# Reading a nanobody interface on a Skermanella PAS domain

The surface this nanobody covers is centered on one face of a helix, with neighboring strands and loops forming its edges. It belongs to a PAS domain-containing protein from Skermanella.

Target sequence: MLLNDLKQITVNSFGIAEEVVDSTVVARSPFQSRLTEQLFRWWEKVSVDGIPQWSAFDITSHPALASNIYIVKALDCGSFQLRLYGERAIQIIGHNATGEVITSTSQGAISEHLHSYFTRVLAAGKCWRCRGPLLYAGREHRQFESIDIPMCRYGPEPDTILGVIDLLK

Starting nanobody: QVQLQESGGGLVQPGGSLRLSCAASGSTSSILLMGWYRQVPGKERELVATISRGGFTFFADSARGRFTISRGNAKNTVYLQMNNLKPEDTAVYYCWSVAYSGGFRTTWGQGTQVTVSS

Co-folded model of the target and the binder:
Amino acid sequence: MLLNDLKQITVNSFGIAEEVVDSTVVARSPFQSRLTEQLFRWWEKVSVDGIPQWSAFDITSHPALASNIYIVKALDCGSFQLRLYGERAIQIIGHNATGEVITSTSQGAISEHLHSYFTRVLAAGKCWRCRGPLLYAGREHRQFESIDIPMCRYGPEPDTILGVIDLLK
Amino acid sequence: QVQLQESGGGLVQPGGSLRLSCAASGSTSSILLMGWYRQVPGKERELVATISRGGFTFFADSARGRFTISRGNAKNTVYLQMNNLKPEDTAVYYCWSVAYSGGFRTTWGQGTQVTVSS
């Protein structure tokens, strides 16, 4: 299953708000999901000295998040591989994207958007929050909230994204 | 290694326009994104706009609708067209790039001052 199988988004607007999120932003616009907020509070705690190491995250300490988690790995060519672990995350996005590779140019508007977004997450070295409509057929009326955290796992530079996605009411 | 050179800053009245330019040199084939950050004294740099290798653009909310970003065809040059400028747009504007070379590598320009004042 490829990302291009997802429902098409318009190039001019995905309807998805993307922002760097810190405590000032949260005071102005609180998280709507308890799950995304839980991961954000973890990130605040562990990011005091910089971008967190992968070893700082222990899923057994966050059992409520386990089904909603996904992981993105940066590849040597500057592409990204989706490592989707959570059953609920799969249900929300509408297919199991585990193993799919996102490049900057070859797979259409959604793939190029995701590549730009993941690059911005890693380059900023800060937590990002997204809100918007689900992008696949039959669920466009549903809203999601997600959070994406840059992490160092395989080297000293950010190379991994830990994310949580949840449906909103 | 990538080097970035900005130009085009200056003083402008509210409602005016400026066009910033950024030329990249060096190992430019590895560049994935280019764009602009800005910084007001005493605050952290904030993202303004990016453009990907494939031409996908992203804008921060404060820039959406007033700014456009584009790329020159023959060179790794990026332009930020800023229209309807407001006093809150006053900042040092930094060209910024991300390249992949054994990791994601950021490069910053030296900055160009934009001042919006009557």
């Amino acid at each position: 299953m490829l990302l291009n199988d997802l429902k098409q988004i318009t190039v001019n607007s995905f309807g998805i708000a993307e922002e760097v999120v810190d405590s000032t932003v949260v005071a102005r616009s609180p998280f709507q999901s308890r799950l995304t907020e839980q991961l954000f509070r973890w990130w605040e705690k562990v990011s005091v000295d910089g971008i967190p190491q992968w070893s700082a995250f222990d899923i057994t300490s966050h059992p409520a998040l386990a089904s909603n988690i996904y992981i993105v790995k940066a590849l040597d060519c500057g592409s990204f591989q989706l490592r989707l672990y959570g059953e609920r995350a799969i249900q929300i996005i509408g297919h199991n994207a585990t193993g799919e590779v996102i490049t900057s140019t070859s797979q259409g508007a959604i793939s190029e958007h995701l590549h730009s977004y993941f690059t911005r997450v890693l380059a900023a070295g800060k937590c990002w929050r997204c809100r918007g409509p689900l992008l696949y057929a039959g669920r466009e009326h549903r809203q999601f909230e997600s959070i994406d955290i840059p992490m160092c796992r395989y080297g000293p530079e950010p190379d991994t994204i830990l994310g949580v996605i949840d449906l909103l009411k | 290694q990538v080097q970035l050179q900005e130009s085009g800053g200056g003083l402008v009245q509210p409602g005016g326009s400026l066009r910033l330019s950024c030329a990249a040199s060096g190992s430019t084939s590895s560049i994935l994104l280019m764009g602009w950050y800005r910084q007001v004294p005493g605050k952290e740099r904030e993202l303004v706009a990016t453009i990907s290798r494939g031409g996908f653009t992203f804008f921060a909310d404060s820039a959406r609708g007033r700014f456009t970003i584009s790329r020159g065809n023959a060179k790794n040059t990026v332009y930020l067209q800023m229209n309807n400028l407001k006093p809150e747009d006053t900042a040092v504007y930094y060209c910024w790039s991300v390249a992949y070379s054994g990791g994601f590598r950021t490069t910053w320009g030296q900055g160009t001052q934009v001042t919006v004042s009557s």

Every structure and outcome here is computed by a prediction model, with nothing measured in a lab. Residues are numbered sequentially along each chain, rather than by an antibody scheme. Each variant makes swaps in the incumbent, the best nanobody so far, and is compared with it.

## Y100H

Y100, in the binder's CDR3 loop, lies against target D76, C77 and G78 and hydrogen-bonds to the backbone of L75 and D76. What happens with histidine there?

The swap is predicted to impair binding severely, and the model finds no reliable placement for the nanobody. The shorter ring probably cannot reproduce tyrosine's combination of packing and hydrogen bonding.

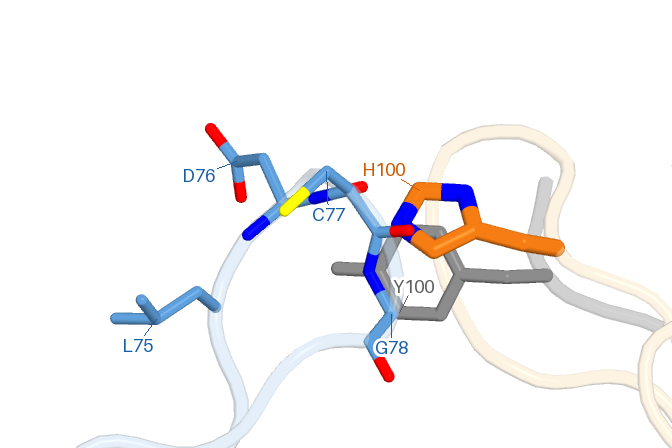
Y100H is overlaid on the incumbent's pose, with the old side chain gray, the new one orange and target L75, D76, C77 and G78 blue. Dashes in these pictures mark polar contacts in a single prediction; some don't hold up in repeat predictions, and the text doesn't count them.

## R105E/T106D

Binder R105 forms a salt bridge with target E157, while binder T106 rests on target A123. How does making both acidic play out?

The pair is computed to be highly unfavorable, leaving the pose uncertain. Repulsion from target E157 is a plausible cause, though the effects of the two swaps cannot be separated.

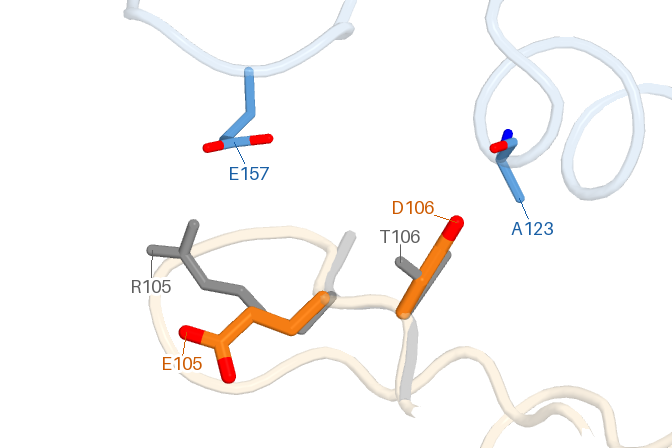
R105E/T106D is overlaid on the incumbent's pose beside target A123 and E157.

## Y100R

Binder Y100 meets the target's L75 to G78 stretch. How does arginine, a long hydrogen-bond donor, compare?

Arginine is predicted to impair binding greatly, and no dependable complex emerges. Length and donor groups seem insufficient, perhaps because a flexible, charged chain fits differently from a rigid ring.

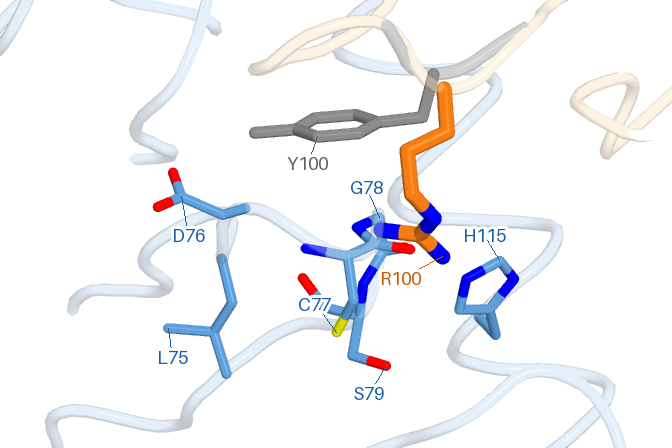
Y100R is overlaid on the incumbent's pose near target L75 to S79 and H115.

## Y100S

Serine keeps a hydroxyl at binder position 100 but drops the ring that lies along target D76 to G78. What follows?

This variant is computed to be strongly unfavorable, with no trustworthy pose. Serine's hydroxyl probably sits too close to its own backbone to reach as tyrosine's does, and little packing surface remains.

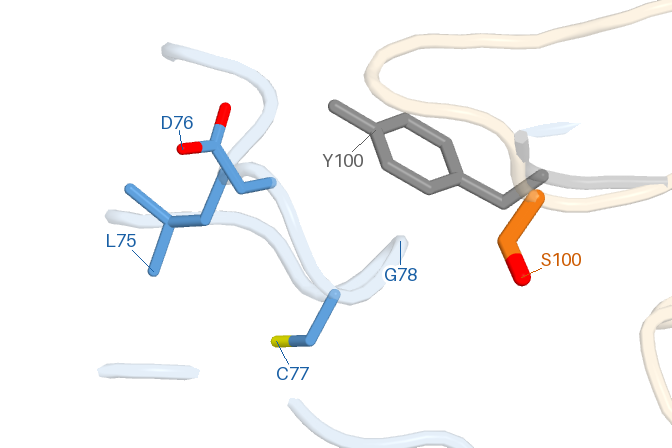
Y100S is overlaid on the incumbent's pose beside target L75 to G78.

## V98T

V98 in CDR3 contacts T119 and A123 on the target helix. What does the similarly shaped threonine do?

It is predicted to impair binding, though less than the preceding swaps, and its contacts cannot be assigned reliably. Trading a methyl for a hydroxyl may bury a polar group without a good partner.

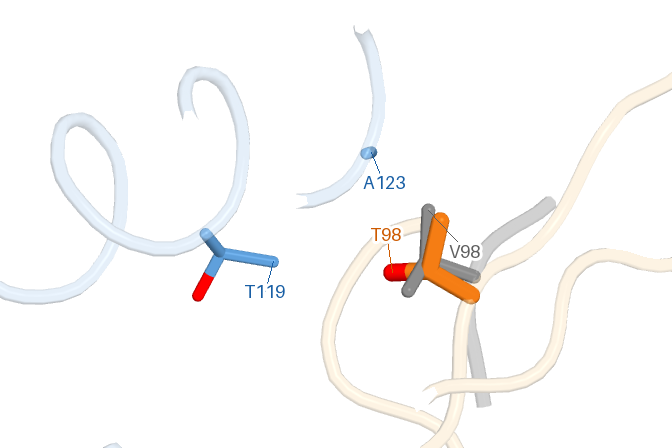
V98T is shown with target T119 and A123.

## Y100E/F104I

Binder F104 nestles among target A74, G78, F80, T119 and L122, near where binder Y100 meets target D76 to G78. What comes of glutamate at 100 with isoleucine at 104?

The combination is computed to be very unfavorable, so the starting design remains the incumbent. The docking is unresolved. Lost aromatic packing or a new negative charge near target D76 could each contribute.

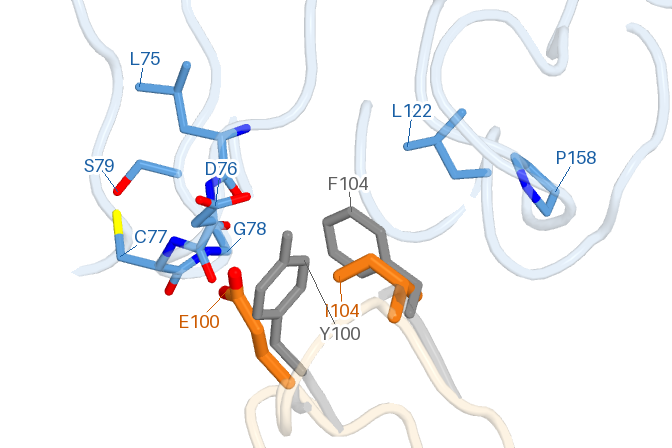
Y100E/F104I is overlaid on the incumbent's pose near target L75 to S79, L122 and P158.

## T50A

T50 in CDR2 only grazes target S116 and R120. What is the effect of trimming it to alanine?

The swap is predicted to improve binding, and this variant becomes the incumbent. A50 has no consistent target contact, but the nanobody shifts. Binder L32 gains contact with target T119, binder L33 with target R120, and binder L47 with target T10. Binder L47 and F58 leave target W128, and binder E44 loses its salt bridge to target K126. The benefit appears indirect: a smaller side chain may let its neighbors settle better against the helix.

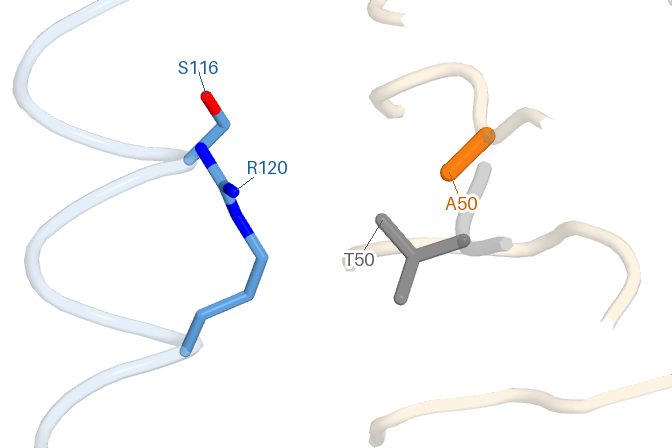
T50A is shown with target S116 and R120.

## S52F

In the new incumbent, binder S52 makes only light contact with target S116. How does phenylalanine fare there?

It is computed to be deeply unfavorable, and the model cannot place the binder with confidence. Light contact need not mean spare room, and the ring probably crowds the helix or neighboring binder residues.

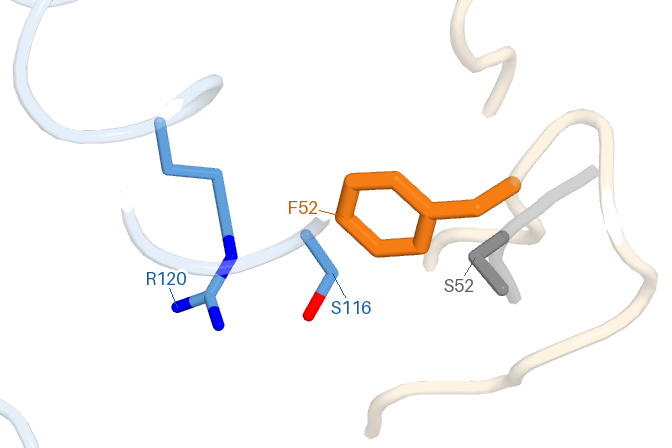
S52F appears beside target S116 and R120.

## F104L

Binder F104 now touches target A74, G78, F80, T119, L122 and A123. What if leucine, also hydrophobic, takes its place?

Leucine is predicted to impair binding sharply, with no settled pose. This mostly nonpolar pocket seems to need the size and flat shape of the ring as well as its hydrophobicity.

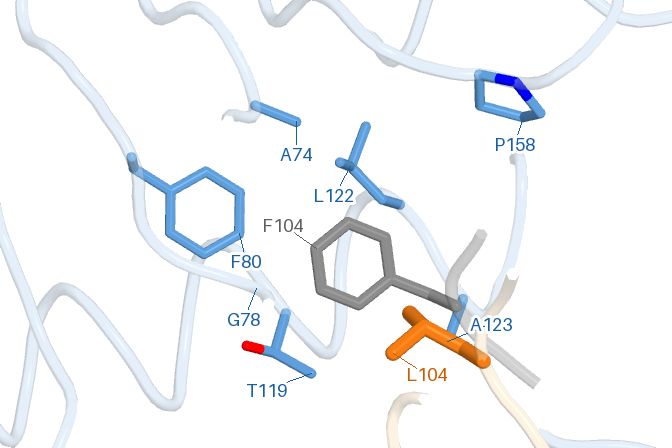
F104L is shown among target A74, G78, F80, T119, L122, A123 and P158.

## L32Q/F104M

L32 in CDR1 leans on target H115 and T119, and binder F104 occupies the pocket beside target F80. What results from glutamine at 32 and methionine at 104?

Together they are computed to be strongly unfavorable, and the arrangement of the complex is uncertain. Glutamine adds polarity at a packing site and methionine lacks a ring, so either or both may be responsible.

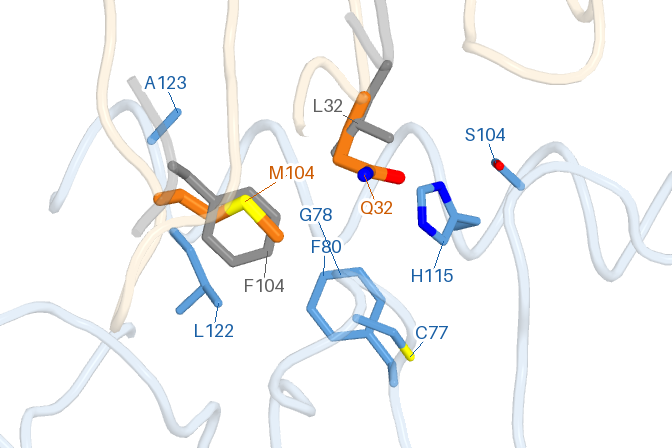
L32Q/F104M is shown with target residues including G78, F80, H115 and L122.

## L33R

Binder L33 sits against target S116, T119 and R120. How does the interface respond to arginine?

The swap is predicted to impair binding heavily, yielding no credible pose. A longer, positive side chain would plausibly crowd the helix and repel target R120.

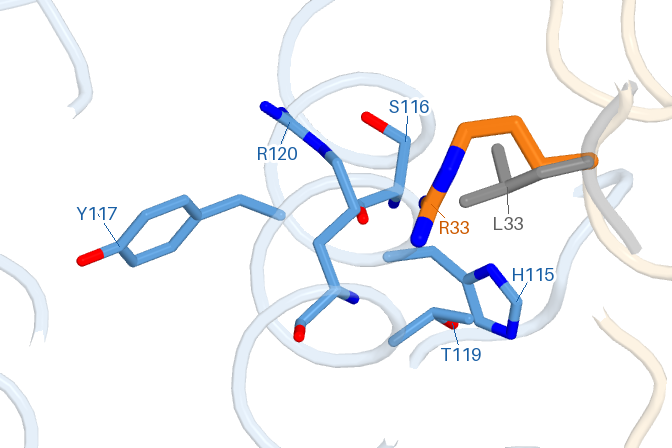
L33R is overlaid on the incumbent's pose near target H115, S116, Y117, T119 and R120.

## G54T/F58N

In CDR2, G54 shares a backbone-to-backbone hydrogen bond with target S104, and binder F58 contacts target T10, N12 and R120. What do threonine at 54 and asparagine at 58 bring?

They are predicted to improve binding greatly, and both join T50A in the incumbent. T54 trades the backbone bond for packing against target T105 and E112 and a hydrogen bond to E112. Binder N58 keeps target T10 and N12 but leaves R120, while binder F56 gains contact with target S116. Small polar side chains may suit this polar edge, although neither swap can be credited alone.

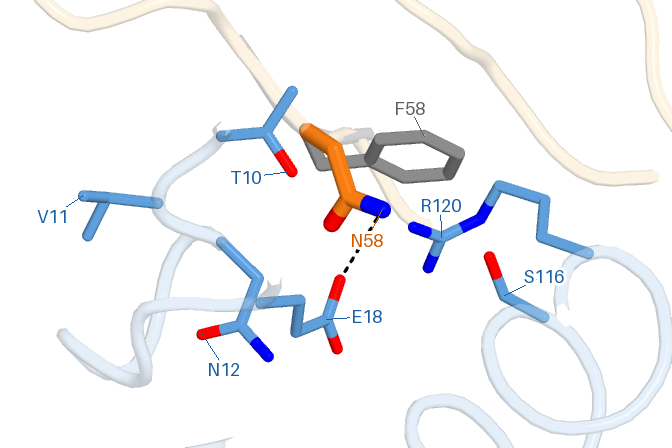
F58N is shown with target T10, V11, N12, E18, S116 and R120.

## F104G

Glycine removes the binder side chain lodged among target A74, G78, F80, T119, L122 and A123. What does that do in the current incumbent?

The removal is computed to be highly unfavorable, and the binder has no convincing placement. An emptied pocket is the likely cause, consistent with the leucine result, and a more flexible CDR3 may add to the cost.

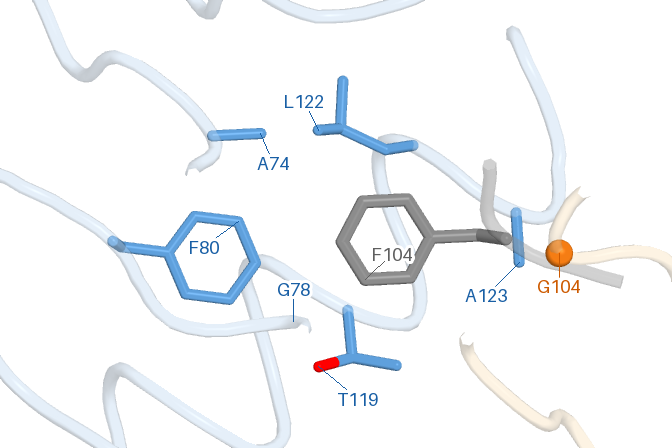
F104G is overlaid on the incumbent's pose among target A74, G78, F80, T119, L122 and A123.

## R105S

Binder R105 still pairs with target E157. What happens with a small, neutral serine?

Serine is predicted to impair binding severely, leaving the pose in doubt. Because no negative charge is added, the result suggests that losing arginine and its salt bridge is costly even without repulsion.

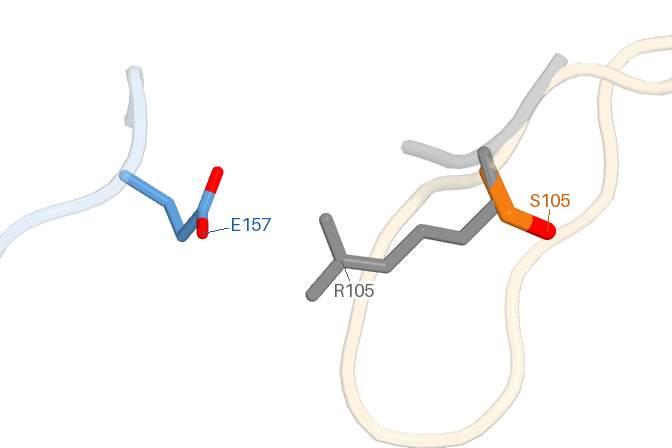
R105S is overlaid on the incumbent's pose beside target E157.

## L32P/Y100A

Binder L32 contacts target H115 and T119, and binder Y100 covers target D76 to G78. How do proline at 32 and alanine at 100 perform?

The pair is computed to be very unfavorable, with no reliable contacts to inspect. Losing tyrosine may be enough, judging by the other swaps there, but proline could also distort CDR1.

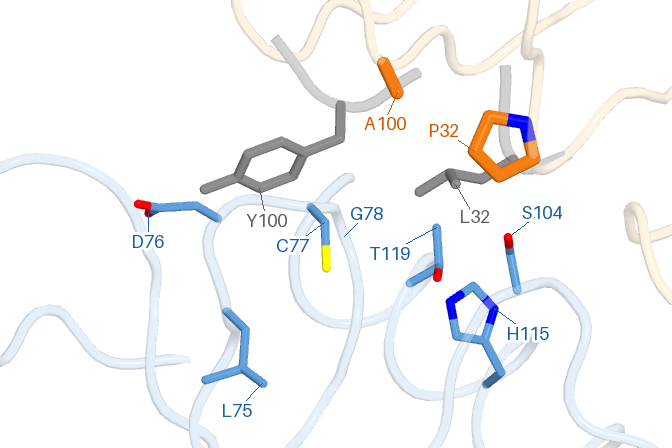
L32P/Y100A is overlaid on the incumbent's pose near target L75 to G78, S104, H115 and T119.

## T106N

Binder T106 now just brushes target A123. What changes with asparagine?

The swap is computed to be favorable and is carried forward. N106 hydrogen-bonds to the backbone of target A123, probably because its amide reaches farther than threonine's hydroxyl. Aspartate, tried earlier alongside R105E, has similar reach but normally cannot donate such a bond.

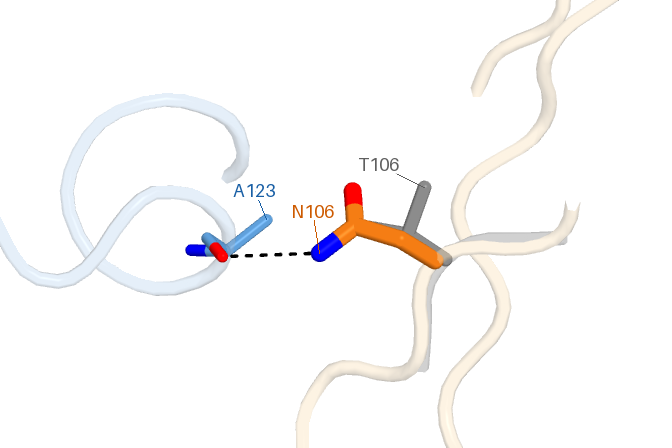
T106N is shown with target A123.

## The resulting design

The best design overall carries T50A/G54T/F58N/T106N, a combination predicted to improve binding greatly over the start.

Its sequence: QVQLQESGGGLVQPGGSLRLSCAASGSTSSILLMGWYRQVPGKERELVAAISRTGFTNFADSARGRFTISRGNAKNTVYLQMNNLKPEDTAVYYCWSVAYSGGFRNTWGQGTQVTVSS

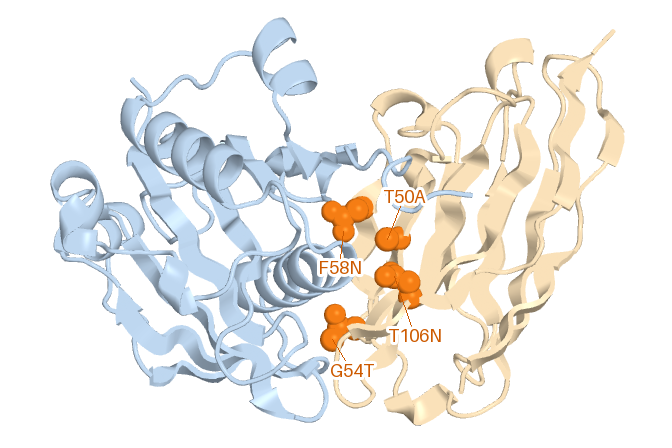
The whole complex shows the target in pale blue and the binder in pale orange, with the side chains changed by T50A/G54T/F58N/T106N as orange spheres.

## What this target wants from a binder

The predictions favor keeping the core of CDR3: tyrosine at 100 against target D76 to G78, phenylalanine at 104 in the pocket beside target F80, and arginine at 105 opposite target E157. Along the target helix they favor nonpolar binder side chains at L33 and V98, and perhaps L32, which is changed only in pairs. Asparagine at binder position 106 adds a hydrogen bond to the helix backbone.

In CDR2, the predictions favor small residues at 50 and 52, with threonine at 54 and asparagine at 58 taken together. In the final model, binder T54 hydrogen-bonds to target E112 and binder N58 to target S116. Binder F56 lies against target N12, F14, E112, H113 and S116, though no swap tests its importance.

The computed results argue against replacing either CDR3 aromatic at 100 or 104, removing the positive charge at 105, or introducing bulk at 52, a hydroxyl at 98 or arginine at 33, next to target R120.